Changing a nanobody's interface with a HicB-like antitoxin

The target was a bacterial HicB-like antitoxin domain-containing protein: MIKEKQQFKVIIEQDADGLFVASVPSLPGCHTQAKTIAELKKRVREAISLCLEVAQTDPQYRKKLELFAYEPNFLGLDLVTV

The starting nanobody was: EVQLVESGGGLVQTGDSLRLSCAASGSSSPFSDAAWFRQAPGKQRELVARVDFAGNAEYADFAKVRFTISRDTAKQTVYLQMSSLRPEDTAVYYCAVALEGRTYWGQGTQVTVSS

Modelled complex:
Amino acid sequence: MIKEKQQFKVIIEQDADGLFVASVPSLPGCHTQAKTIAELKKRVREAISLCLEVAQTDPQYRKKLELFAYEPNFLGLDLVTV
Amino acid sequence: EVQLVESGGGLVQTGDSLRLSCAASGSSSPFSDAAWFRQAPGKQRELVARVDFAGNAEYADFAKVRFTISRDTAKQTVYLQMSSLRPEDTAVYYCAVALEGRTYWGQGTQVTVSS
Repeated sequence: MIKEKQQFKVIIEQDADGLFVASVPSLPGCHTQAKTIAELKKRVREAISLCLEVAQTDPQYRKKLELFAYEPNFLGLDLVTV
Repeated sequence: EVQLVESGGGLVQTGDSLRLSCAASGSSSPFSDAAWFRQAPGKQRELVARVDFAGNAEYADFAKVRFTISRDTAKQTVYLQMSSLRPEDTAVYYCAVALEGRTYWGQGTQVTVSS
């Protein structure tokens, strides 16, 4: 590989109005929304792009990234009946 | 294609206010996030403020009290209201807009604050 591409985990949720919301746990403040998943994926990519620009120029944001450096591995969701 | 036009800069006195504007053209898609950066001569570019898709803002410490970032999605425009300007605010101010799957940068607008 000539250059390693960065990957970011994205949490995608749908709100009560049917709007899709994305957040990026490793990038504080990185979130967006859209009416479709296709548009959401495009918009989350552009939101990530701007967060990376901020990380290059802002030491305070880089410090926040160190605090969010660890992410638990996602293994799944389950339902428990009570 | 996507173009960003910054305006509102200029020469002002210490204590003055300015409102910078950054209008995106060439796309009908709403931008997700936007930010203002600045670069003084001989210094690295630094974040001033950023605003997300919902209008939530975050500020650098020097800007927290004196500057306000806002957006007008209908006009595809992001603003920076600067108050109580000081000579150390002298810099070229750049907008950055997250749009069309990437970040676009403006050409910069000069702000000069004389004492």

The site comprised a helical stretch of the target from K42 to Y61, the strand H31 to Q33, and the loop residues P28 and G29. The binder's CDR1 and CDR3 gathered around target E46, its CDR2 met the strand, and its framework covered target V54 and T57.

All structures and binding changes here were computed from predicted interfaces, not measured. Numbering is sequential along each chain, rather than by an antibody scheme. Each mutant was built on and compared with the template, the best nanobody so far.

1. D52R/F53V/E100D sent computed binding sharply down. In CDR2, D52 had hydrogen-bonded to target H31 and F53 had lain along the strand, while CDR3's E100 had formed a salt bridge with target K42. The mutant could not be placed reliably, so its contacts were unknown.

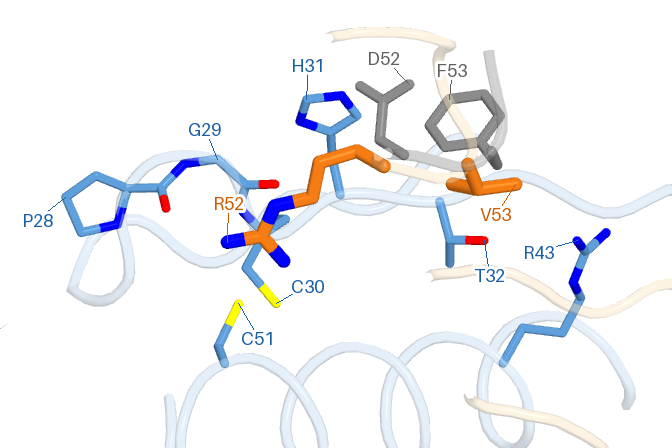
D52R and F53V overlaid on the template's pose near target H31, T32 and R43, with old side chains gray, new ones orange and target residues blue. Dashes in these pictures mark polar contacts in a single prediction; some don't hold up in repeat predictions, and the text doesn't count them.

2. With D33P/D52F/E100L, computed binding fell steeply. No dependable pose emerged. Phenylalanine and leucine could not supply the side-chain bonds to target H31 and K42, and proline may have strained CDR1.

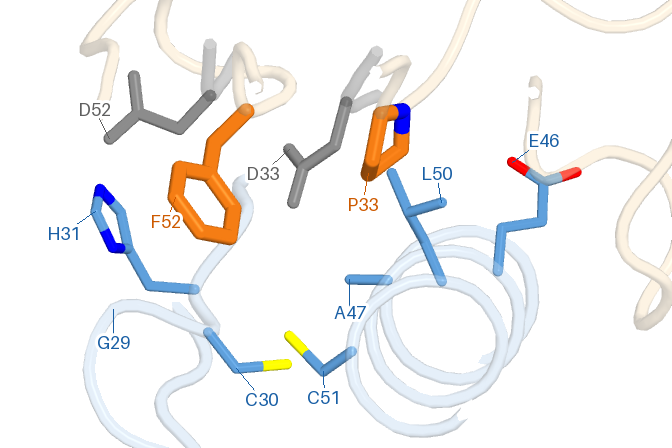
D33P and D52F near target H31, A47 and L50.

3. D52E/F53Y/R102W lowered computed binding. The CDR2 mutations were conservative, but both lengthened side chains facing the target strand; CDR3's R102 had only grazed target E46 and S49. Crowding was possible, though the pose was too uncertain to tell.

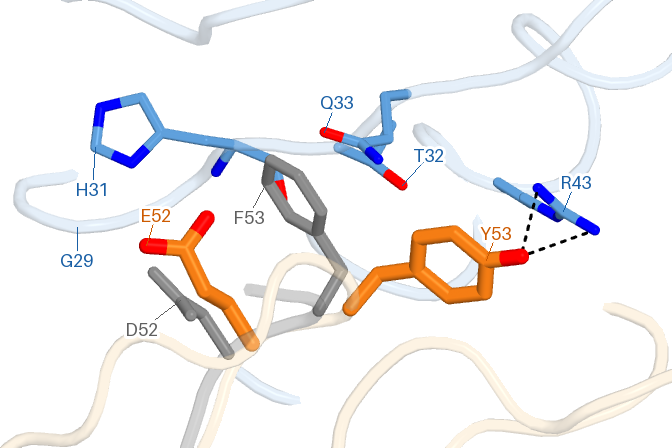
F53Y and D52E beside target H31, T32 and Q33.

4. Computed binding went down for P30I/F31S/T103L. CDR1's P30 and F31 had bordered target R43, and CDR3's T103 had hydrogen-bonded to target S49 and the L50 backbone. The mutant's placement was unresolved, but leucine lacks threonine's hydroxyl, a plausible cost.

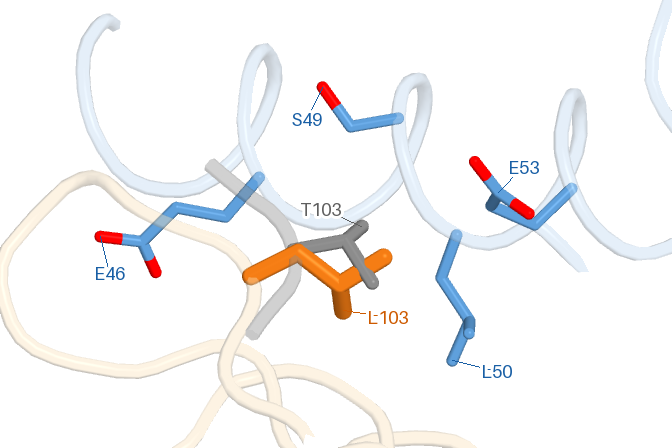
T103L near target S49, L50 and E53.

5. S29D/D52N/F53V raised computed binding and became the template. CDR1's S29 had hardly reached target K42, whereas the negatively charged D29 formed a salt bridge with it. N52 hydrogen-bonded to the target H31 backbone, and the smaller V53 rested against target T32 and R43. Binder A54 gained contact with target Q33, while binder A98 lost target L50. F53V had also appeared in mutant 1, so its company evidently mattered.

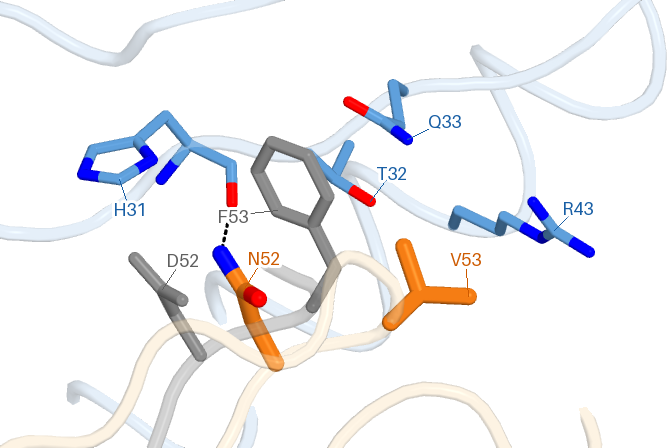
F53V and D52N beside target H31, T32, Q33 and R43.

6. D33L/R50H/V53Q brought a large drop in computed binding. D33 had sat against target A47, and CDR2's R50 had hydrogen-bonded to the target P28 backbone. Histidine may have been too short for that bond, and glutamine a poor fit in valine's place, but no trustworthy pose showed this.

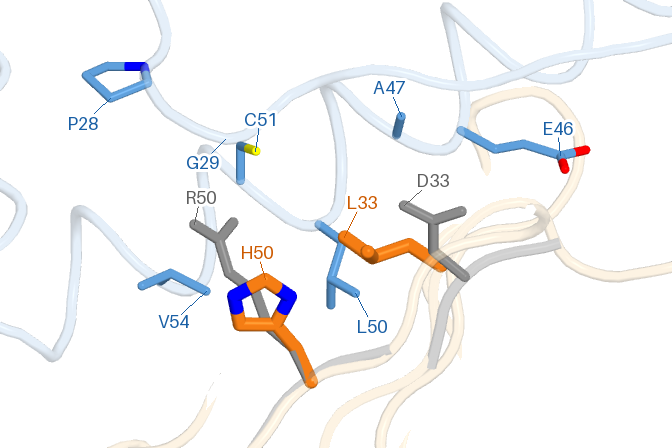
R50H and D33L overlaid on the template's pose near target P28, G29 and A47.

7. For R50M/A54L/E100R, computed binding went far down, and the pose was unclear. Methionine could not replace arginine's bond to target P28, and leucine added bulk beside target Q33. E100R also put positive charge near target K42, possibly causing repulsion.

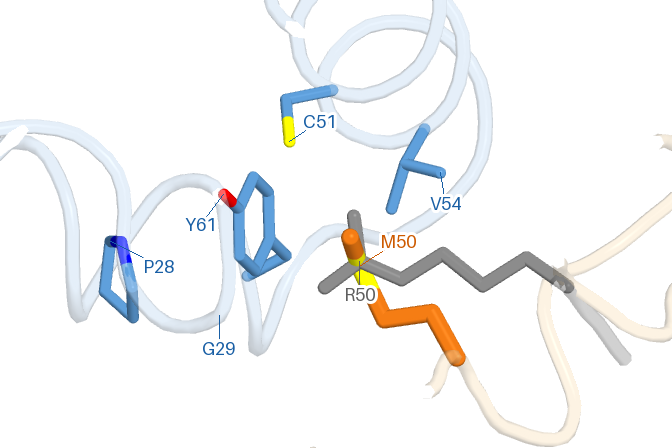
R50M near target P28, G29 and V54.

8. N56R/L99M/G101E moved computed binding up, and this mutant was carried forward. In CDR3, E101 kept glycine's backbone hydrogen bond to target E46, while its side chain lay against target K42 and formed a salt bridge with target R45. Position 56 still made no lasting contact, and position 99 still only brushed target E46. The new charge pairing was the likeliest cause, although it was not tested alone.

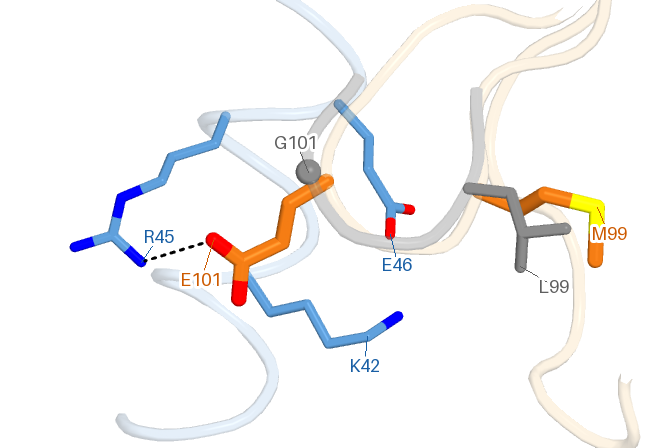
G101E and L99M near target K42, R45 and E46.

9. Computed binding dropped heavily with S32A/D33M/N52S. Alanine removed the CDR1 hydroxyl that had bonded to target E46, methionine enlarged a residue touching target A47 and L50, and serine shortened the one reaching target H31. Without a reliable pose, each remained a suspect.

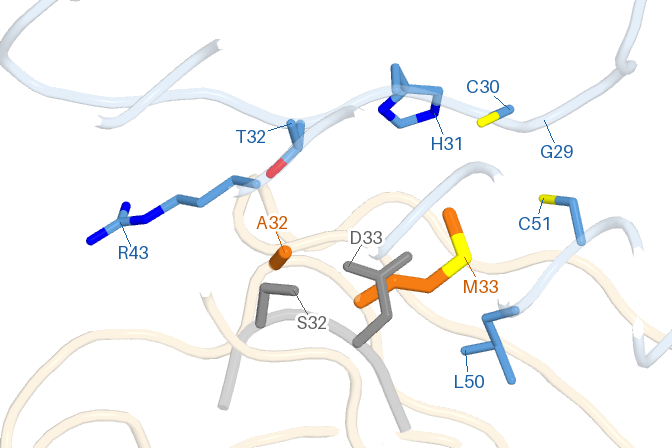
D33M and S32A near target H31, R43 and L50.

10. D33H/A34F/A98T also took computed binding far down. All three enlarged residues facing the target helix: D33 at A47 and L50, A34 loosely at L50, and CDR3's A98 at E46. Space there may have been limited, though the mutant's position was uncertain.

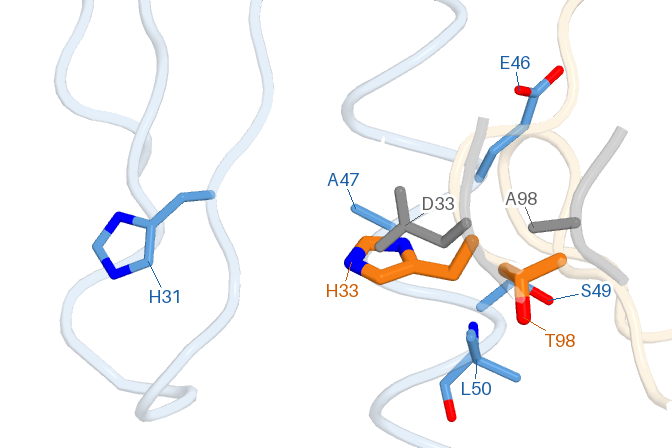
D33H and A98T overlaid on the template's pose near target E46, A47 and L50.

11. D29S/V53M/T103I cut computed binding severely and left the pose unsettled. It removed the charge paired with target K42 and lengthened the side chain against target T32 and R43. Isoleucine kept threonine's branching but lacked its hydroxyl for target S49 and L50.

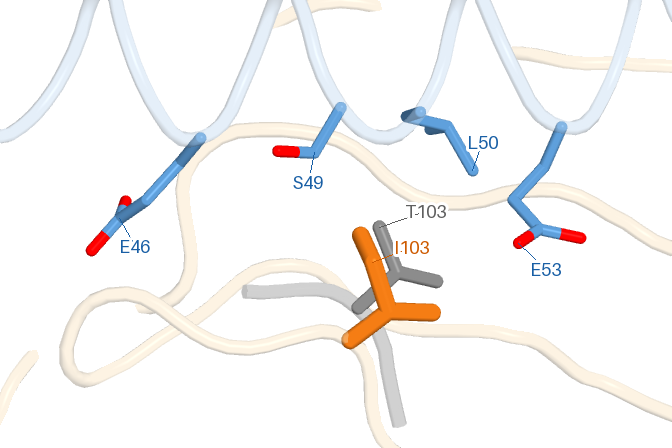
T103I beside target S49, L50 and E53.

12. Under V53I/R56Y/E58S, computed binding declined. In CDR2, I53 touched target T32 and R43 as valine had, Y56 stayed out of steady contact, and S58 lost a faint touch on target G29. Binder D29 even shed an unfavorable approach to target E46, so the contacts did not explain the decline.

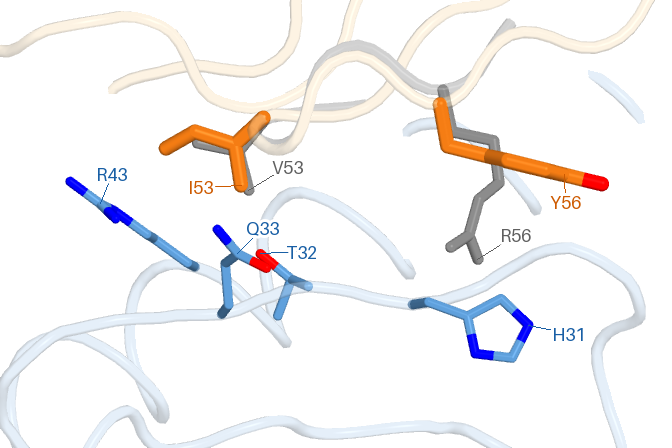
V53I and R56Y with target T32, Q33 and R43.

13. S32G/R102K/T103P produced a steep fall in computed binding. No pose was convincing. R102K kept the charge at a marginal contact, but the other mutations removed hydroxyls directed at target E46, S49 and L50. Proline also lacks a backbone NH, which may have further disturbed bonding to the helix.

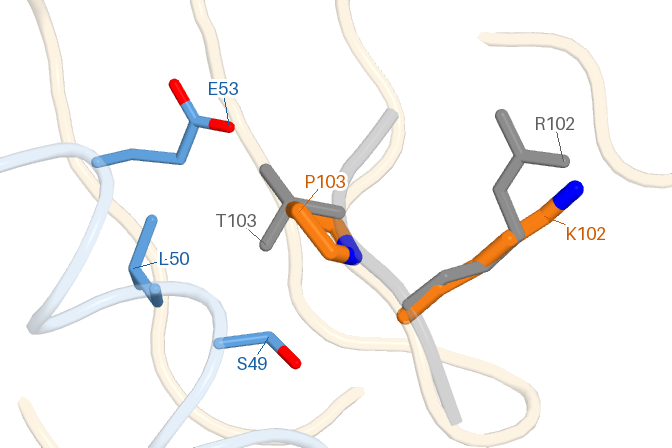
T103P and R102K near target S49, L50 and E53.

14. Computed binding went down greatly for S32G/A35L/E58D. Besides losing serine's bond to target E46, this mutant enlarged CDR1's A35, which already touched target L50, and shortened the peripheral binder E58. Leucine might have crowded the helix, but the pose was indeterminate.

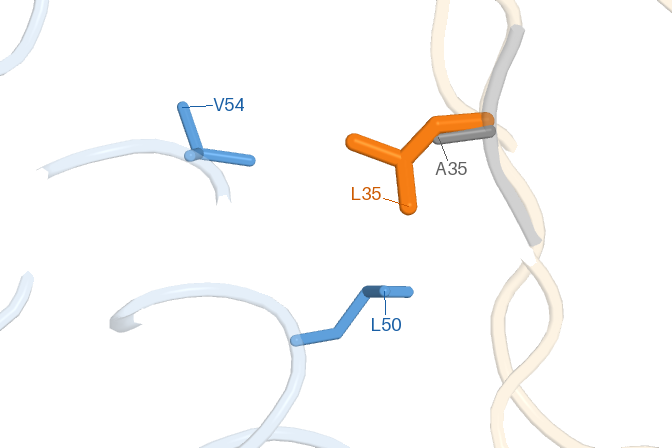
A35L beside target L50 and V54.

15. With F31L/A34G/G55D, computed binding went up, giving a new template. Positions 31 in CDR1 and 55 in CDR2 had no persistent target contact before or after, and position 34 still just skimmed target L50. Elsewhere, framework W105 gained a hydrogen bond to target E53. The mutated residues' contacts did not explain the rise; a small shift in the binder's seating might have.

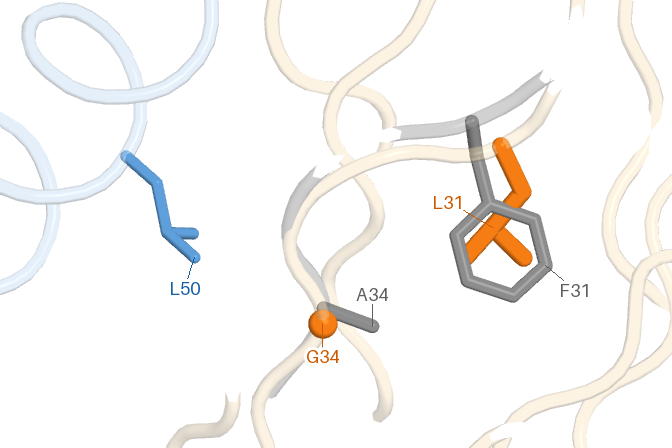
A34G and F31L with target L50.

16. R50Y/A98Y/T103S pushed computed binding far down. R50 had engaged target P28 and G29, and A98 had fitted against target E46; rigid tyrosine rings may have suited neither spot. Serine kept the hydroxyl at 103 but lost a methyl group. The mutant had no credible placement to separate these effects.

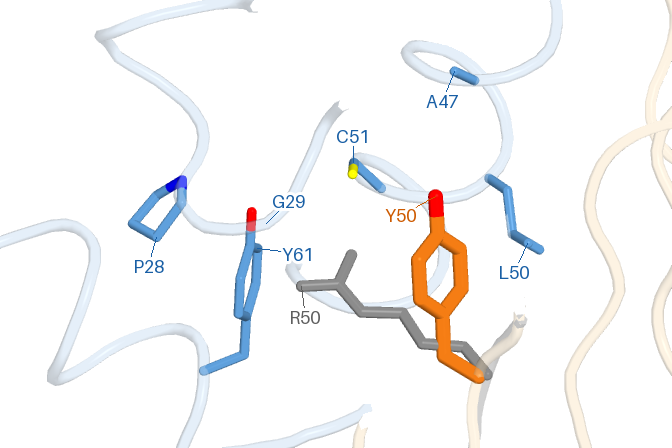
R50Y overlaid on the template's pose near target P28, G29 and L50.

17. A large loss of computed binding followed S32Y/N52D/A96M. Tyrosine and methionine added bulk near target E46 and L50, respectively. Aspartate at 52 had bonded to target H31 in the starting design, but lacked the amide donor that may have let asparagine engage its backbone. The pose was uncertain.

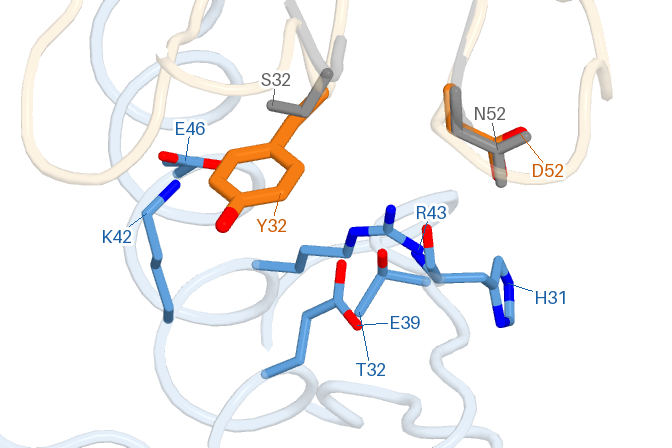
N52D and S32Y overlaid on the template's pose near target H31, R43 and E46.

18. D29Y/S32T/A54M drove computed binding sharply down, with no reliable pose. Tyrosine could not form the salt bridge to target K42. Threonine retained a hydroxyl for target E46 but added a branch, and methionine may have been too large beside target Q33.

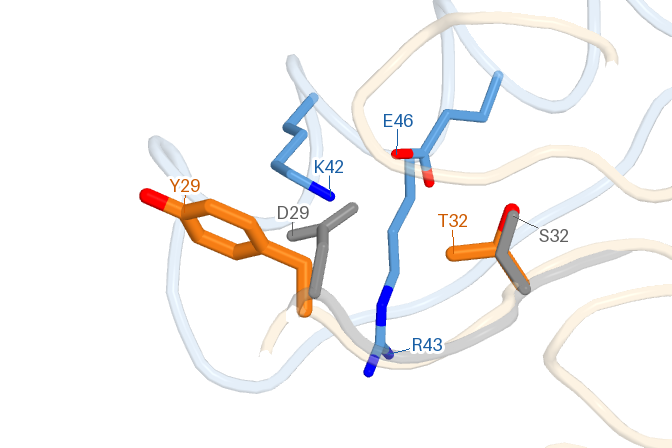
D29Y and S32T overlaid on the template's pose near target K42, R43 and E46.

The best design was mutant 15, which combined S29D/F31L/A34G/D52N/F53V/G55D/N56R/L99M/G101E. Its computed binding was far above that of the start, and its interface was predicted with moderate confidence.

Its sequence was: EVQLVESGGGLVQTGDSLRLSCAASGSSDPLSDGAWFRQAPGKQRELVARVNVADRAEYADFAKVRFTISRDTAKQTVYLQMSSLRPEDTAVYYCAVAMEERTYWGQGTQVTVSS

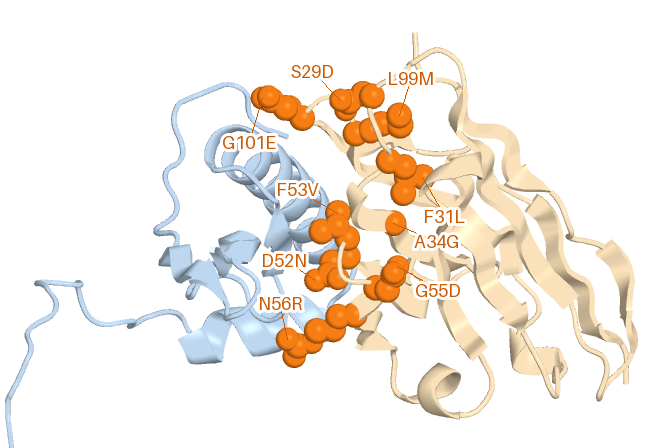
The final complex, with the target pale blue, the binder pale orange and side chains that differ from the start as orange spheres.

The predictions favored acidic binder residues at 29 and 101, paired with target K42 and R45. They favored small hydroxyl-bearing residues along the helix, with binder S32 bonding to target E46 and binder T103 to target S49 and L50, supported by CDR3 backbone bonds to target E46. In CDR2, they favored R50 and N52 as hydrogen-bond partners for the target backbone at P28 and H31, with compact V53 and A54 against the strand. Framework F37 and L47, never varied, gave hydrophobic cover to target V54, while W105 engaged target E53.

The changes to avoid, by these predictions, were added bulk at binder positions 32 to 35, 54 and 98, and loss of the polar groups at 29, 32, 50, 52 and 103. Because mutations always came in groups, these preferences remained inferences about combinations rather than established effects of single residues.